Mutating a nanobody against an archaeal KEOPS complex subunit

The target was a KEOPS complex subunit from unclassified Candidatus Bathyarchaeota, possibly a single domain of it.

Target sequence: MAEARIRLTYEDEATARAVHEAISPDNYQAPEGIDVEAEREGAMLRIRVKTRRLRSLLPTLDDLLACVQAAERALEAVEGRKI

Starting nanobody, numbered sequentially along the chain: QVQLVESGGGPVEAGGSLRLSCAASGRTSDIYAMAWFRQAPGKEREFLSVLYMSDNSKSIADSVKGRFTMSRDPAKITVYLQMNGLKPEDTAVYYCAASTEIIYSPKITALDFDDWGQGTQVTVSS

Computed backbone of the complex, before any changes:
């Protein structure tokens, strides 16, 4: 079992909440054998990615972080200051 | 889990230099990043520099760019802050911090770090 823990801190809770939703199971489907857990505390997100195979970890992180970046850009485009 | 001890602070005259050290112990193989912060009286902790342990890449705050340089000892988990051209405004307690999590925050702040040293005082006289 391999694990990565990622921390993202935003300027406001609304931004953290939107990013948290973008990577929720409803909007992000993890590959089989991979667990993605995300918890939000105010403006902070903690993400844990667990996989049985170490070589799956980096591609999964890349995919997950791309989803995070897409959500951040969408928020900037709509208001630019949902902070 | 990770213990941090700063050293090298003290009094210094304006224009002078100091080198701060931070020695890490404990579960040091888990450290993802180490950083320097400072806190002047009545102010919040200010980010100065971060060094990522995997590739030794680093970033430094604009406010001290060109004067402060962060580095590490390749043989051990010790990081340094070389401070040149010190000004009275640099008077503060300087803190070392460490994170065992990947930091992907848009802007690095004190909230990105769980492990902190006790701090070392730097006092710059004019």
């Amino acid at each position: 079992m391999a694990e990565a823990r990622i921390r993202l801190t935003y300027e406001d809770e609304a931004t953290a909440r939107a990013v948290h939703e973008a990577i929720s199971p409803d909007n992000y489907q993890a590959p089989e054998g991979i667990d993605v857990e995300a918890e939000r505390e105010g403006a902070m997100l903690r993400i844990r990615v667990k996989t049985r195979r170490l070589r799956s970890l980096l591609p999964t992180l890349d995919d997950l972080l791309a989803c995070v970046q897409a959500a951040e850009r969408a928020l900037e485009a709509v208001e630019g200051r949902k902070i | 889990q990770v213990q941090l001890v700063e050293s090298g602070g003290g009094p210094v005259e304006a224009g002078g230099s100091l080198r701060l050290s931070c020695a890490a112990s404990g579960r040091t193989s888990d450290i993802y990043a180490m950083a320097w912060f400072r806190q002047a009286p009545g102010k919040e902790r200010e980010f100065l520099s971060v060094l990522y342990m995997s590739d030794n890449s680093k970033s430094i705050a604009d406010s001290v760019k060109g004067r402060f340089t962060m580095s590490r000892d390749p043989a051990k988990i010790t990081v340094y802050l070389q401070m040149n051209g010190l000004k009275p405004e640099d008077t503060a307690v300087y803190y070392c911090a460490a994170s065992t999590e990947i930091i992907y925050s848009p802007k690095i702040t004190a909230l990105d770090f769980d492990d902190w040293g006790q701090g070392t005082q730097v006092t710059v006289s004019s």

All structures and binding outcomes here were predicted by computer, and none was measured in an experiment.

Step 1. Two mutations were made in the nanobody's CDR3 loop: isoleucine 102 to aspartate and serine 105 to tyrosine. Ile102 had formed backbone-to-backbone hydrogen bonds with target Arg5 and Arg7 and packed against Ile6. Ser105 had rested on target Leu8 and Thr9, hydrogen bonding to the latter's backbone. The pair was predicted to weaken binding, and the starting design remained the parent sequence. No reliable pose emerged, perhaps because a charge suited the greasy contact poorly or a ring crowded the serine's site.

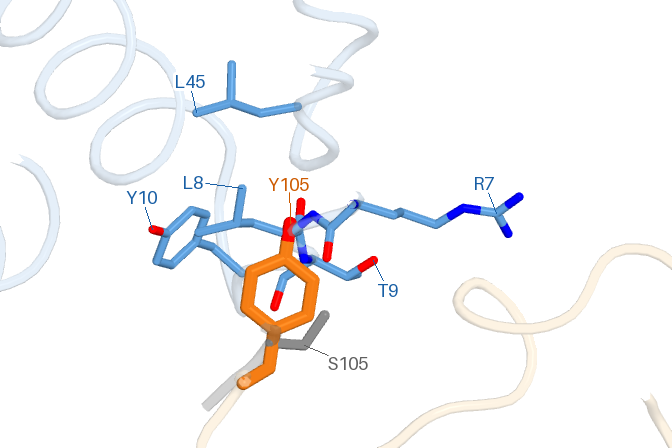
Serine 105 to tyrosine, overlaid on the parent's pose near target Leu8, Thr9 and Tyr10, with the old side chain gray, the new one orange and target residues blue. Only one of the repeated predictions is pictured each time, with dashes for its possible hydrogen bonds; some don't hold up in repeat predictions, and the text doesn't count them.

Step 2. Serine 105 and aspartate 112 were both changed to asparagine. Like Ser105, Asp112 had hydrogen bonded to target Thr9, and its backbone had bonded to Arg7. This variant was predicted to bind more weakly and was dropped. Its placement was uncertain, suggesting that the bonds around Thr9 might need a particular size or charge.

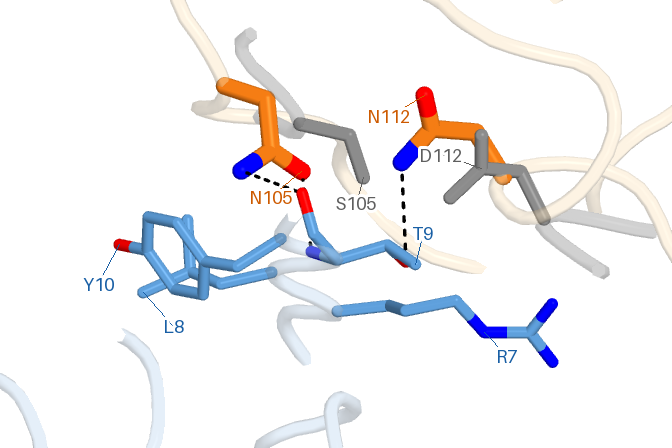
Serine 105 and aspartate 112 to asparagine, beside target Arg7, Leu8 and Thr9.

Step 3. Glutamate 101 was mutated to aspartate and proline 106 to arginine. Glu101 had lain against target Arg5 and Arg7 and formed salt bridges with Arg7 and Arg46, while Pro106 had touched target Tyr10. Predicted binding was essentially unchanged, so the parent sequence stayed. Asp101 kept its packing but bridged only to Arg7, Arg106 merely grazed target Glu72 and Ile83, and Ser105 left Leu8. Neither new residue appeared to add much here.

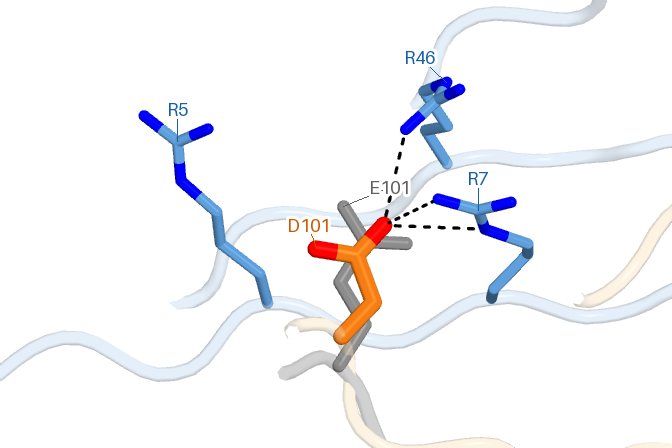
Glutamate 101 to aspartate, with target Arg5, Arg7 and Arg46.

Step 4. Glutamate 101 to aspartate was next combined with tyrosine 104 to phenylalanine. Glu101 had faced the target's arginine cluster. Tyr104 had paired its backbone with target Arg7, packed against Leu8, Leu65 and Gln69, and hydrogen bonded to Gln69. The combination was predicted to strengthen binding greatly and became the parent sequence. Asp101 now formed salt bridges with Arg5, Arg7 and Arg46. Phe104 kept the backbone pairing and settled against target Ile6, Leu8 and Leu65, giving up Gln69, while Ser105 again left Leu8. Without a hydroxyl, the ring probably suited this hydrophobic patch between strand and helix better, although neither mutation was tested alone.

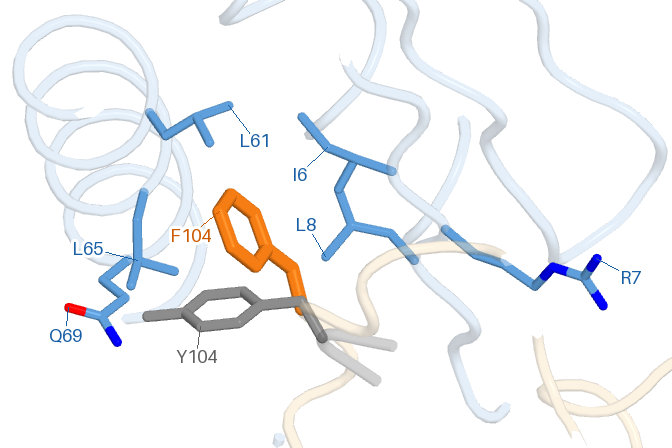
Tyrosine 104 to phenylalanine, among target Ile6, Leu8, Leu65 and Gln69.

Step 5. Proline 106 was changed to arginine and aspartate 114 to glutamine. In the new parent, Pro106 had packed against target Tyr10 and Ile83, and Asp114 had formed a salt bridge with target Arg7. Together the mutations were predicted to impair binding and were not kept. Arg106 gained salt bridges to target Glu72 and Glu76 and a hydrogen bond to the Ile83 backbone, and Asp101 picked up target Ile6. Gln114, however, only leaned on Arg7, and that lost charge pair may have outweighed the gains.

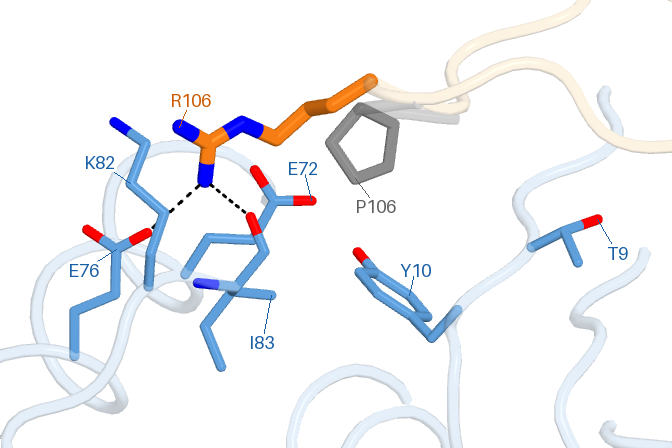
Proline 106 to arginine, near target Glu72, Glu76 and Ile83.

Step 6. Isoleucine 102 was mutated to leucine and lysine 107 to histidine. Ile102 had paired with the target strand at Arg5 and Arg7 and touched Ile6, whereas Lys107 had only brushed target Thr9 and Glu11. The variant was predicted to bind more weakly, leaving the parent sequence in place. Leu102 preserved the isoleucine's contacts and His107 hydrogen bonded to the backbone of target Ile83, so the contacts did not explain the decline.

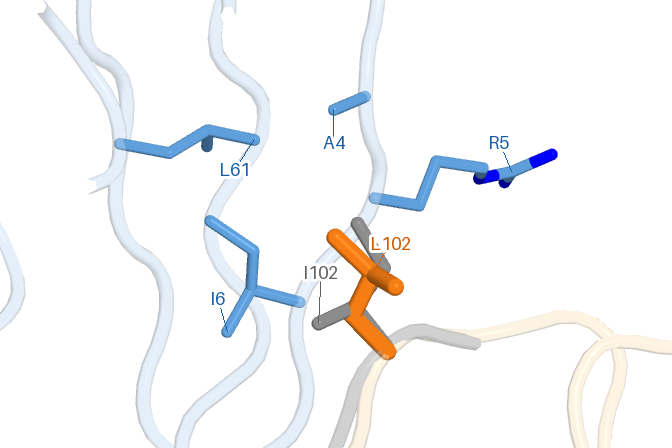
Isoleucine 102 to leucine, beside target Arg5, Ile6 and Leu61.

Step 7. Aspartate 101 became asparagine and aspartate 112 became lysine. Asp101 had bridged to target Arg5, Arg7 and Arg46, and Asp112 had hydrogen bonded to target Thr9. These mutations were predicted to weaken binding severely and were discarded. No trustworthy complex was obtained. Removing acids and adding a positive charge opposite an arginine-rich surface was a likely cause.

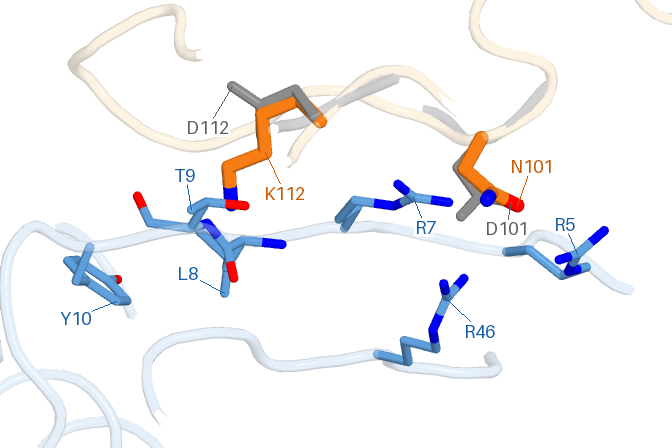
Aspartate 101 to asparagine and aspartate 112 to lysine, overlaid on the parent's pose by target Arg5, Arg7, Thr9 and Arg46.

Step 8. Serine 105 to asparagine was paired with threonine 109 to isoleucine. Ser105 had packed on target Thr9 and bonded to its backbone, while Thr109 had scarcely reached that residue. Binding was predicted to be much weaker, and the parent sequence stood. The nanobody could not be placed reliably, possibly because larger side chains did not fit around Thr9.

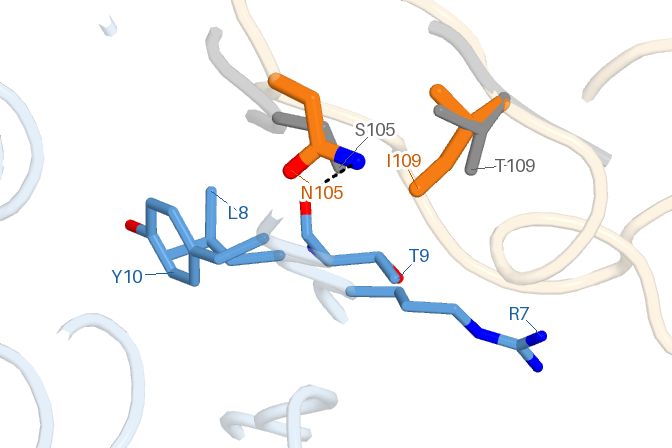
Serine 105 to asparagine and threonine 109 to isoleucine, near target Leu8, Thr9 and Tyr10.

Step 9. Proline 106 was changed to threonine and phenylalanine 113 to glutamine. Pro106 had rested against target Tyr10 and Ile83, and Phe113 had made only glancing contact with target Arg7. The pair was predicted to impair binding sharply and was set aside. The pose was unresolved. Phe113 may have supported the loop's own shape, as aromatic residues near the base of CDR3 often do.

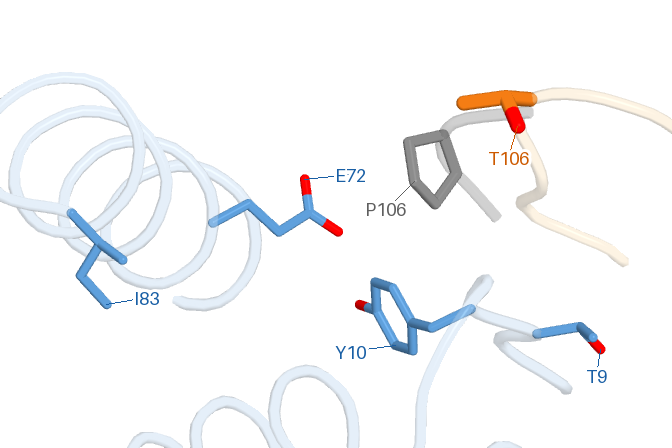
Proline 106 to threonine, with target Tyr10, Glu72 and Ile83.

Step 10. Aspartate 101 and phenylalanine 113 were both mutated to tryptophan. Asp101 had engaged target Arg5, Arg7 and Arg46, while Phe113 had sat at the fringe of Arg7. The resulting nanobody was predicted to bind far more weakly and was not retained. It had no dependable pose, plausibly because a bulky neutral ring could not replace the salt bridges, though the mutation at 113 may also have contributed.

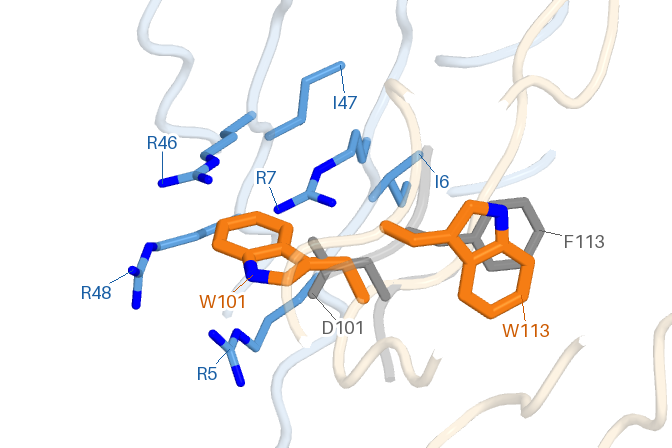
Aspartate 101 and phenylalanine 113 to tryptophan, near target Arg5, Arg7 and Arg46.

Step 11. Isoleucine 102 to leucine was combined with aspartate 112 to asparagine. Ile102 had lain along target Arg5, Ile6 and Arg7, and Asp112 had bonded to target Thr9. This was predicted to weaken binding greatly, so the parent sequence was kept. No clear binding mode remained. Because Leu102 had held its contacts in step 6, suspicion fell more on the lost acid at 112.

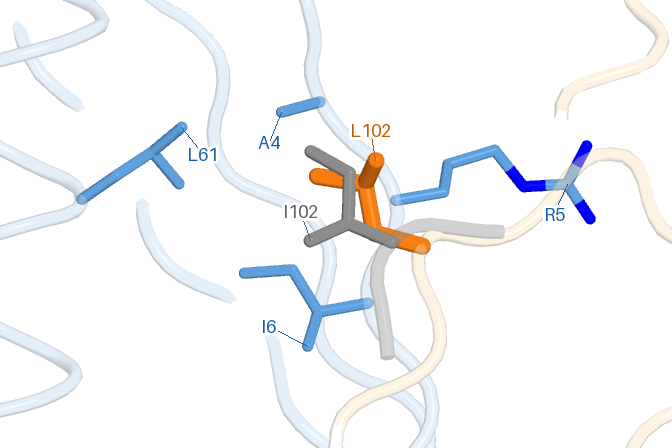
Isoleucine 102 to leucine, with target Ala4, Arg5 and Ile6.

Step 12. Phenylalanine 113 was changed to arginine and aspartate 114 to serine. Both had been near target Arg7, Phe113 marginally and Asp114 through a salt bridge. The mutations were predicted to impair binding severely and were rejected. The modelled arrangement was unreliable, but a more positive loop would be expected to suit this basic surface poorly.

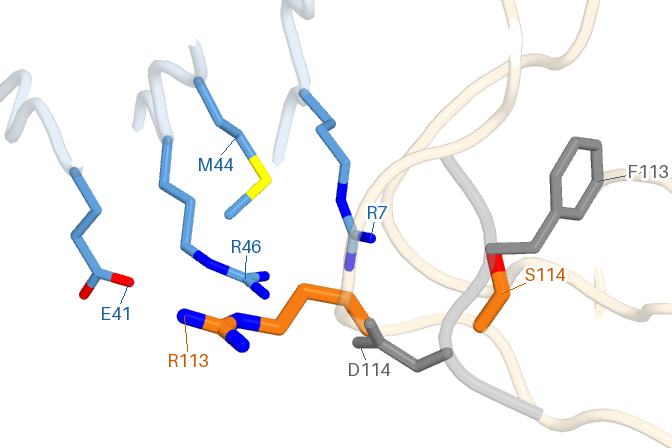
Phenylalanine 113 to arginine and aspartate 114 to serine, overlaid on the parent's pose near target Arg7, Met44 and Arg46.

Step 13. Lysine 107 became tyrosine and aspartate 114 became tryptophan. Lys107 had skimmed target Thr9 and Glu11, and Asp114 had paired with the charge of target Arg7. The variant was predicted to bind much more weakly and went no further. No convincing pose was found. The missing salt bridge was again a possible reason, as was the added bulk.

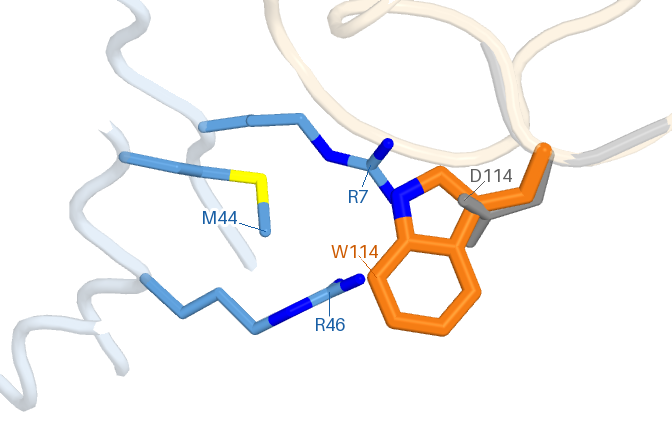
Aspartate 114 to tryptophan, overlaid on the parent's pose beside target Arg7, Met44 and Arg46.

Step 14. Isoleucine 102 was mutated to proline and lysine 107 to leucine. Ile102 had bonded through its backbone to target Arg5 and Arg7, while Lys107 had lightly touched target Thr9 and Glu11. Predicted binding weakened drastically, and the parent sequence was unchanged. The complex could not be modelled with confidence. Proline lacks a backbone amide hydrogen, so it probably disrupted the strand pairing.

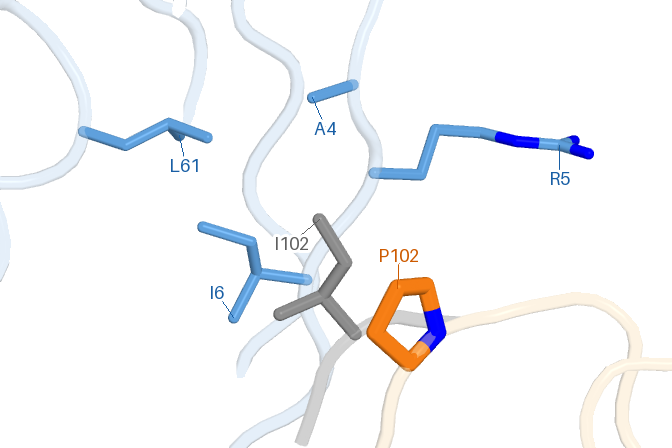
Isoleucine 102 to proline, next to target Arg5, Ile6 and Leu61.

Step 15. Proline 106 to arginine was combined with threonine 109 to alanine. Pro106 had contacted target Tyr10 and Ile83, and Thr109 had hardly touched target Thr9. The pair was predicted to improve binding and became the parent sequence. Arg106 formed salt bridges with Glu72 and Glu76 on the target helix and bonded to the Ile83 backbone, despite the like charge of target Lys82 nearby. Ala109 packed against Thr9, while Ser105 lost its packing there. Arginine had not brought a net gain in steps 3 or 5, so any benefit seemed to depend on context, perhaps on keeping Asp114 or on the smaller Ala109.

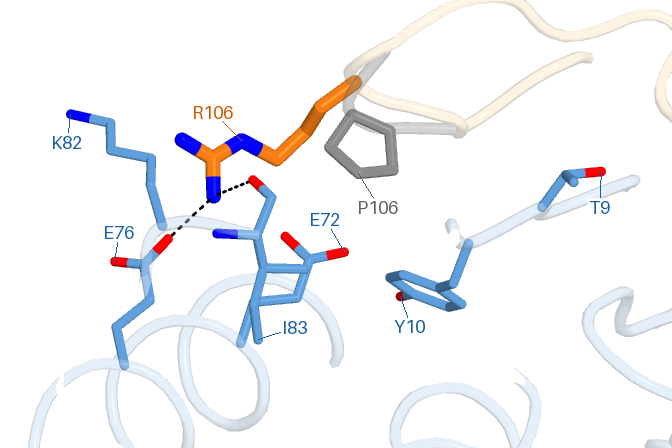
Proline 106 to arginine, among target Glu72, Glu76, Lys82 and Ile83.

Step 16. Isoleucine 102 was changed to alanine and aspartate 114 to serine. Ile102 had paired with the target strand and packed on Ile6, and in this parent Asp114 had bridged to target Arg7 and Arg46. The mutations were predicted to weaken binding greatly and were dropped. No credible pose remained, probably reflecting lost hydrophobic packing, lost charge pairing or both.

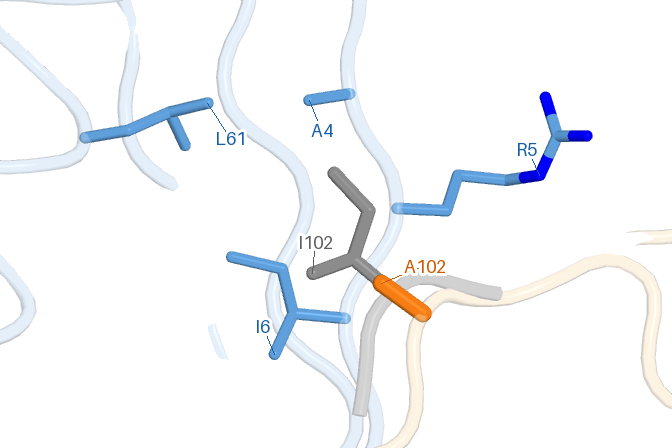
Isoleucine 102 to alanine, beside target Arg5, Ile6 and Leu61.

The best design overall came from step 15 and carried Asp101, Phe104, Arg106 and Ala109. It had a confidently modelled interface and was predicted to bind far more tightly than the starting nanobody.

Final sequence: QVQLVESGGGPVEAGGSLRLSCAASGRTSDIYAMAWFRQAPGKEREFLSVLYMSDNSKSIADSVKGRFTMSRDPAKITVYLQMNGLKPEDTAVYYCAASTDIIFSRKIAALDFDDWGQGTQVTVSS

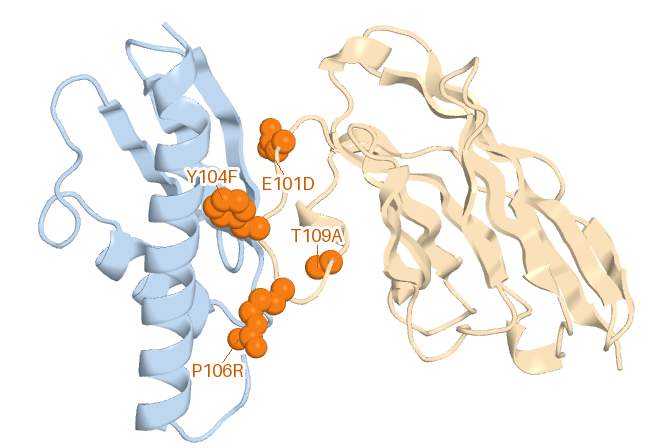
The whole final complex, with the target pale blue, the nanobody pale orange and side chains differing from the start as orange spheres.

The predictions favored a CDR3 that paired its backbone with the target strand at Arg5 and Arg7, through Ile102 and Phe104. They favored hydrophobic side chains there: isoleucine against target Ile6, and phenylalanine against target Ile6, Leu8, Leu64 and Leu65. Nanobody Leu111, never mutated, added a backbone bond to target Arg7 and packing on Thr9 and Met44.

Around this core, the preferred charges complemented the target's. Asp101 and Asp114 faced its arginine cluster, Arg106 reached its Glu72 and Glu76, and Lys107 formed a salt bridge with its Glu11. Target Thr9 was best served by small neighbours, with Ser105 and Asp112 providing hydrogen bonds and Ala109 packing.

The predictions argued against removing the acids at nanobody positions 101, 112 and 114, enlarging Ser105, or replacing Ile102, Lys107 or Phe113, even though Phe113 made little direct contact. Because every mutation was tested with a partner, these preferences for single positions remained inferences.